# Editing a nanobody against a Bacillaceae lipoyl-binding domain

The starting design was a nanobody that sat across strands and loops of a lipoyl-binding domain-containing protein from Bacillaceae. Every structure and outcome described here was computed rather than measured.

Target: MMEYEVFPKRWGNGQIITSPVKGSVVCIRVETGGKVLEQELIVMIREERGNVKQILTGTNGIVDKVSVKVGDKVVRGDVLLFIKEVL

Starting nanobody: QVQLQESGGGLVQAGDSLRLSCTTSGSPLSHLNMGWFRQAPGEEREFGASIFPGGSTDYADSVKGRFTISRDNAKNTVYLQMNSLKAEDTAVYYCAALGRRGGGSNGLRMYWGQGTQVTVSS

Here is the predicted structure of the unmutated complex.
């Protein structure tokens, strides 16, 4: 099972995690208001070939918004999460 | 679907000003969260400025006080006014938007323009 560590892109005073791959969302391990830690699994995405990619965060933070749900089809660049930095 | 096109880049001297434009289509500009990013050679693309649908703005510390993001909703155009330019401002500048994904989805996608080169000589 291949892992992808993604680093948030800053947008204003918040941070955005986007999908590094095309596929279907099969698992979401985070929720709005929840804390995430560096290298924590946040989302699993099944590619068309059937491979499941584990998407890990590259930073600590608080989830501001989850922008996908299980079953969603995504491509590279689709927003998965909005994250606030941990204070 | 959101489409973005930057213009206004060029070669200038340190201390000069330059105004970038980004035209948008596919969604009303007043509904989009818009931003400007930049990428210097060998660097990662970095946030510069953003403007929310309601008009509030944010800036990276490296450009705050020198750069101003603004928009004209009637022309579907976002601007980046860059003043007091420095050699370290040399980069490709990208317009970006957070907009809805296509195909009936309610999710969001980050859309990018092709970029416009800004070169500041000292």

In sequential numbering, rather than an antibody scheme, binder residues N33, F37, F47, S50, A96, L98 and M110 formed a pocket around target W11. Alongside, L108 and M110 of the binder's CDR3 loop made backbone hydrogen bonds with target V79 and G77, respectively. Binder R101 formed salt bridges with target D72 and D78, and binder R109 also paired with D78.

## Round 1: L to Y at position 98, M to K at position 110

These edits were predicted to be strongly deleterious, and the starting design remained the template. Both original side chains had lain against target W11, and the variant could not be placed reliably. Added bulk or a buried charge may have disrupted the pocket.

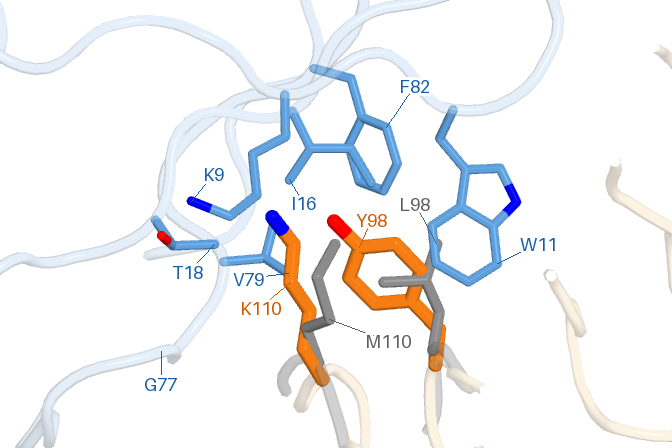
Binder Y98 and K110, overlaid on the earlier pose near target W11 and F82, with old side chains gray, new ones orange and target residues blue. The close-ups each come from a single predicted structure, whose polar contacts are dashed; some don't hold up in repeat predictions, and the text doesn't count them.

## Round 2: R to H at position 109, M to L at position 110

Predicted binding was improved, and both edits entered the template. Histidine traded the salt bridge with target D78 for hydrogen bonds to that side chain and the backbone of G77 and D78. Leucine kept methionine's backbone bond and its packing against target K9, W11 and I16, while adding T18. Binder R101 gained contact with target V75 but lost its bridge to D72. Either edit could have supplied the benefit.

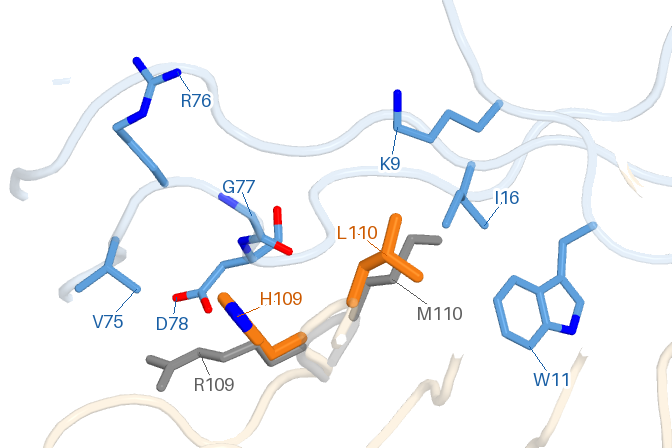
Binder H109 and L110 beside target K9, W11, G77 and D78.

## Round 3: H to L at position 109

This edit was predicted to weaken binding greatly and was dropped. No dependable binding arrangement emerged. Leucine's side chain cannot reproduce histidine's hydrogen bonds to target G77 and D78, which suggested that this site needed a suitable donor.

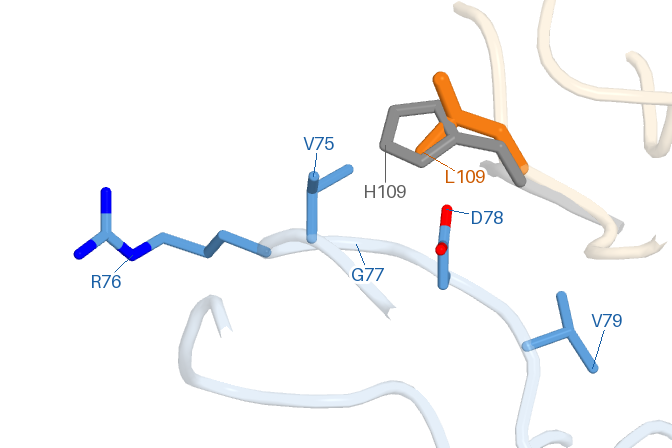
Leucine at binder position 109, near target G77 and D78.

## Round 4: Y to L at position 59

The edit was predicted to be neutral, and the template kept tyrosine. Either side chain at this CDR2 position only grazed target R10, so there was probably little to gain or lose.

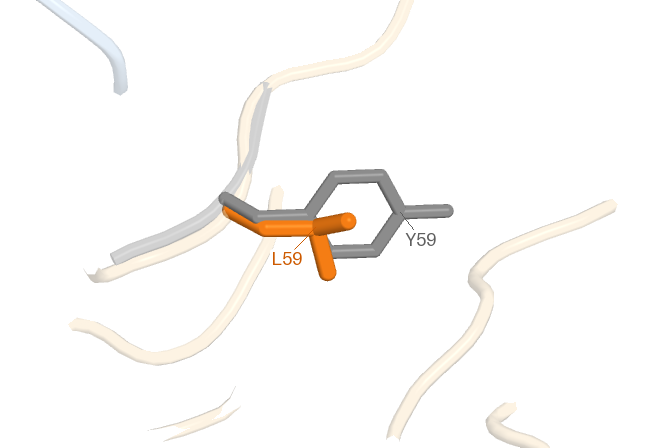
Leucine at binder position 59, with no target residue near enough to draw.

## Round 5: A to L at position 97, L to T at position 98

The variant was far inferior by the score and was discarded. Binder A97 had scarcely reached target W11, whereas L98 had rested against target W11 and F82. The new placement was uncertain, leaving crowding at 97 and lost hydrophobic cover at 98 as possible causes.

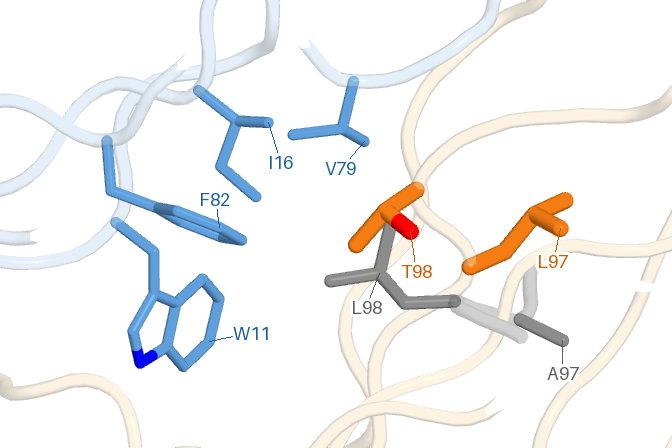
Binder L97 and T98 near target W11, I16 and F82.

## Round 6: N to S at position 33, R to L at position 101

Predicted binding was reduced, so the template stood. The shorter serine in CDR1 lost asparagine's hydrogen bond to target W11. Leucine held no lasting contact where arginine had engaged target V75, D78 and the K73 backbone. Either loss could explain the decline.

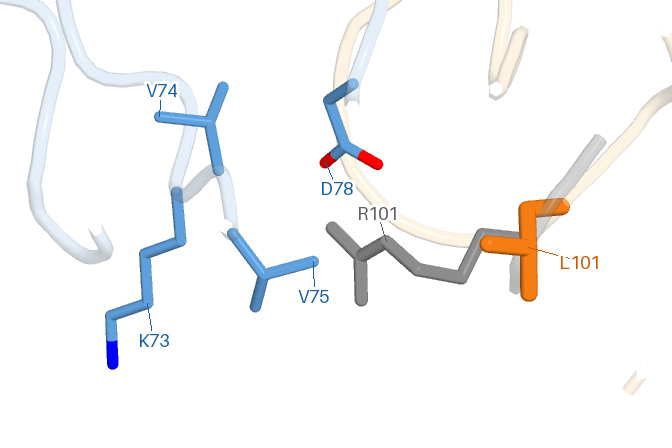
Leucine at binder position 101, with target K73, V75 and D78.

## Round 7: L to F at position 108, H to F at position 109

By the model, this variant was much less likely to bind, and it was set aside. It found no convincing position on the target. A ring might have fitted poorly where leucine met target V79 and F82, though losing histidine's hydrogen bonds may have sufficed, as round 3 suggested.

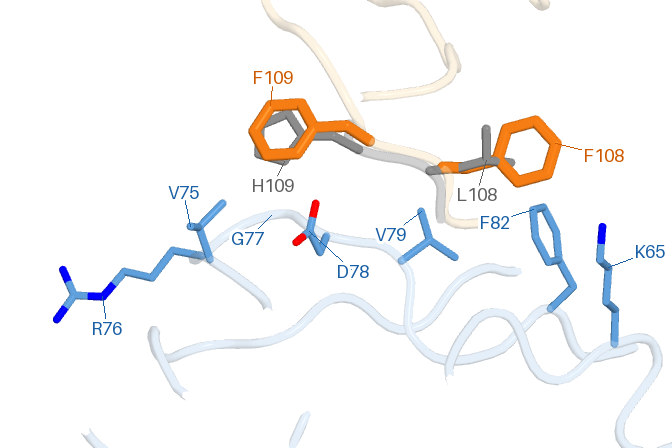
Binder F108 and F109 near target D78, V79 and F82.

## Round 8: A to M at position 96

Methionine was predicted to be deleterious, and alanine stayed. It still touched target W11, but binder N33 lost its hydrogen bond to that residue, and binder F47 and L110 lost contact with target R10 and K9, respectively. The longer side chain probably disturbed how the tryptophan was seated.

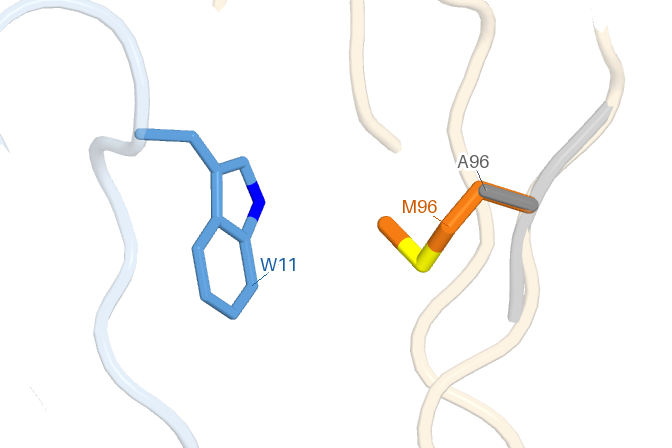
Binder M96 beside target W11, with the old binder overlaid on the new pose.

## Round 9: G to F at position 35, L to V at position 110

This pair was inferior by the score and was not kept. Phenylalanine reached target F7 and W11, where glycine had hardly made contact. Valine touched target F7 and T18 but gave up K9, W11 and I16. Target W11 also lost its hydrogen bond with binder N33 and its packing with S50 and A96, so the new contacts apparently came at the pocket's expense.

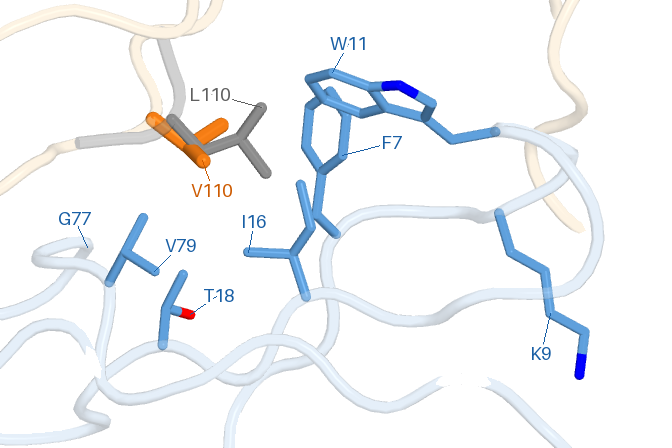
Valine at binder position 110, with target F7, W11 and T18.

## Round 10: H to E at position 109, L to S at position 110

Predicted binding was sharply reduced, and neither edit was retained. The complex could not be modelled with confidence. Glutamate would have brought negative charge toward target D78, and serine would have removed hydrophobic packing around target W11 and I16.

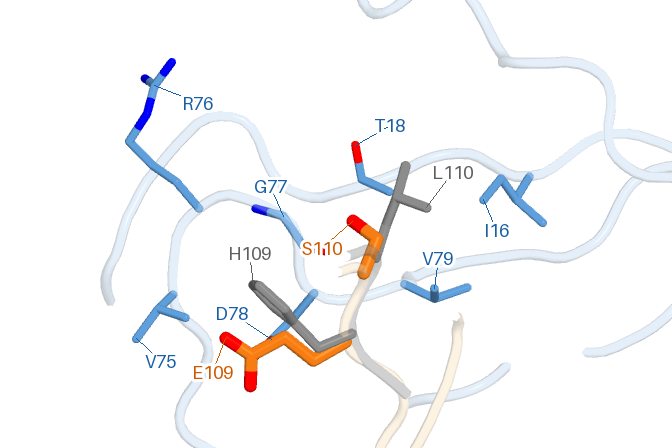
Binder E109 and S110, overlaid on the earlier pose near target I16, T18 and D78.

## Round 11: D to N at position 58, N to R at position 106

Together these were predicted to strengthen binding, and the variant became the template. Asparagine in CDR2 kept aspartate's contact with target G12 and added a hydrogen bond to N13, while neighboring binder Y59 gained a backbone hydrogen bond to target R10. Position 106 went from brushing target K69 to having no stable partner. The contacts pointed toward position 58, but neither edit was tried alone.

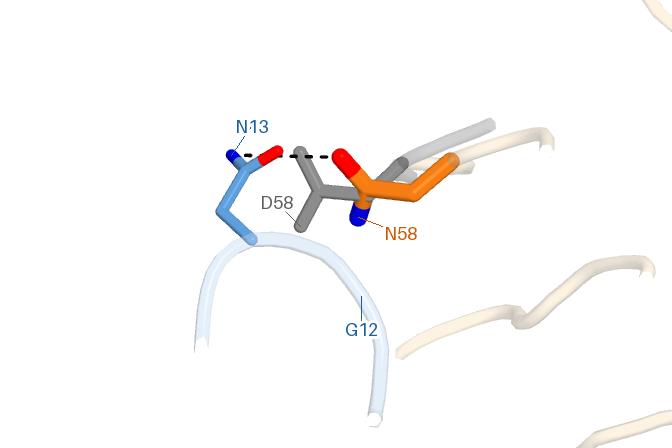
Asparagine at binder position 58, beside target G12 and N13.

## Round 12: L to Y at position 98

Tyrosine made the design less likely to bind, by the model, and leucine remained. The ring extended contact from target W11 to I16 and F82, but binder N33 let go of W11 and binder Y59 lost its bond to target R10. Extra bulk again seemed to unsettle the pocket.

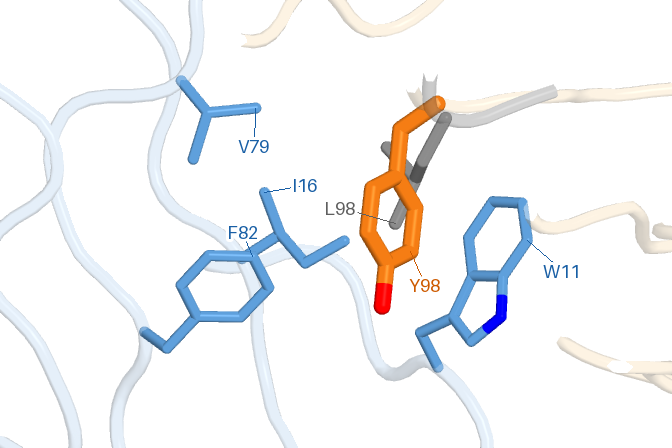
Tyrosine at binder position 98, among target W11, I16 and F82.

## Round 13: R to E at position 101

The charge reversal was predicted to be severely deleterious and was rejected. Arginine had lain against target V75 and formed a salt bridge with D78, whereas glutamate made no persistent contact. Repulsion from this acidic patch probably compounded the loss.

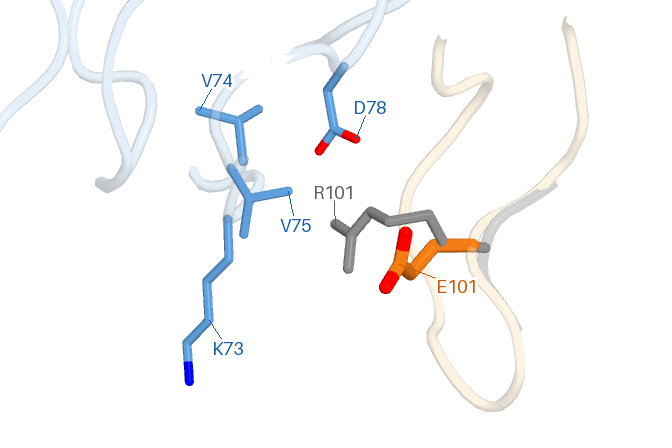
Glutamate at binder position 101, near target V75 and D78.

## Round 14: N to M at position 33, H to Y at position 109

These edits were predicted to weaken binding greatly, leaving the template unchanged. The original residues had hydrogen-bonded to target W11 and D78, respectively. Larger replacements may have spoiled either interaction, but the modelled complex was too uncertain to tell.

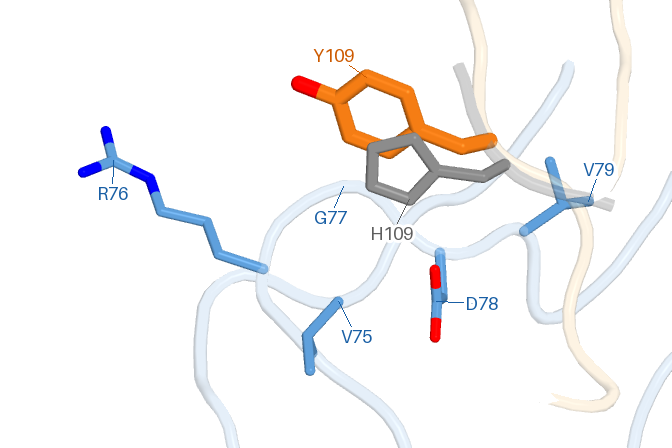
Tyrosine at binder position 109, near target G77 and D78.

## Round 15: G to V at position 35, L to F at position 98

By the score, this variant was far inferior, and it went no further. Both edits enlarged residues bordering target W11. No trustworthy placement resulted, plausibly because too little room remained for the tryptophan.

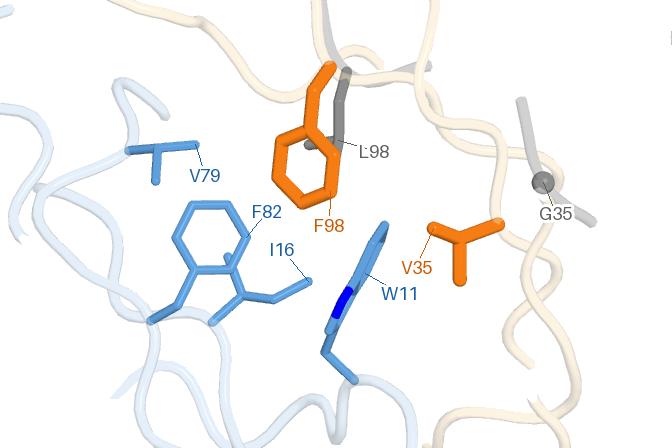
Binder V35 and F98 near target W11, I16 and F82.

## Round 16: G to I at position 107

Isoleucine was predicted to be beneficial and joined the template. Glycine had only skimmed target S67, whereas the new side chain lay against target D72 and D78. Binder R106 also settled against target K69, despite their like charges. Isoleucine probably filled unused space and may have stiffened CDR3.

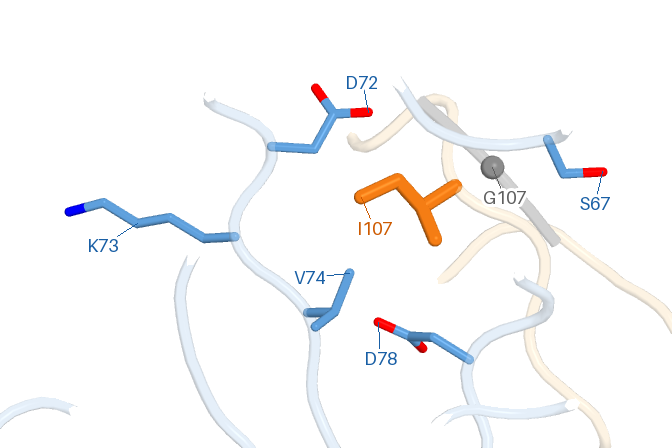
Isoleucine at binder position 107, with target S67, D72 and D78.

## Round 17: I to Y at position 107, H to Y at position 109

Predicted binding was greatly reduced, and the template was kept. Binder Y107 retained contact with target D72 and bonded to the K73 backbone, but left D78. Binder Y109 touched target V75, G77 and D78 without making histidine's hydrogen bonds. That loss fitted the earlier results at 109, although position 107 could also have contributed.

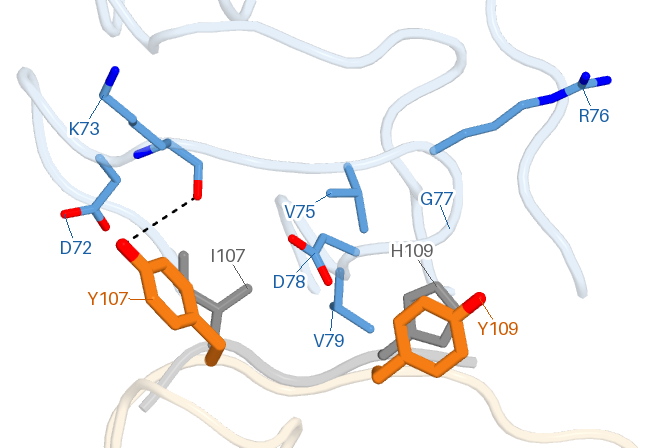
Binder Y107 and Y109 beside target D72, K73, G77 and D78.

## The final design and what the target favored

The best design came from round 16 and was far superior to the start by the score, with a confidently predicted interface. It carried D to N at position 58, N to R at position 106, G to I at position 107, R to H at position 109 and M to L at position 110.

Final nanobody: QVQLQESGGGLVQAGDSLRLSCTTSGSPLSHLNMGWFRQAPGEEREFGASIFPGGSTNYADSVKGRFTISRDNAKNTVYLQMNSLKAEDTAVYYCAALGRRGGGSRILHLYWGQGTQVTVSS

In the final model, binder R106 also formed a salt bridge with target D72. The hydrogen bond from binder N58 to target N13 was absent, making it a doubtful explanation for the earlier gain.

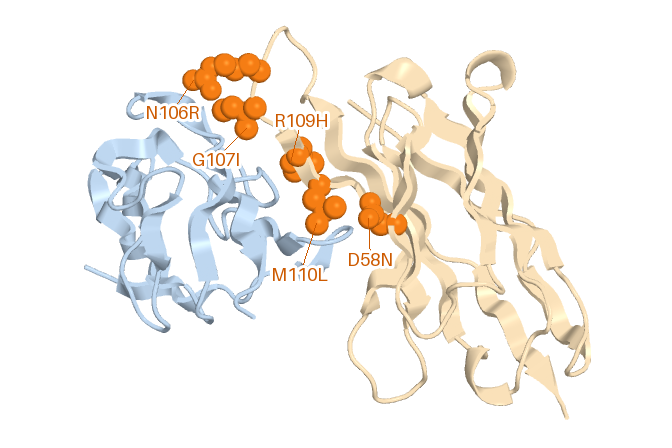
The final complex, with the target pale blue, the binder pale orange and side chains that differ from the start as orange spheres.

The predictions favored a pocket that left room for target W11, with a hydrogen-bonding asparagine at binder position 33, small residues at 35 and 96, and leucines at 98 and 110. Binder F37, F47 and S50 completed it, though they were never varied. Along target G77 to V79, the favored designs kept backbone pairing through binder positions 108 and 110. They surrounded target D78 with a positive arginine at binder position 101, a hydrogen-bonding histidine at 109 and a space-filling isoleucine at 107. The predictions argued against adding bulk inside the pocket, placing negative charge near target D78, or trading the hydrogen bonds of binder H109 for packing alone.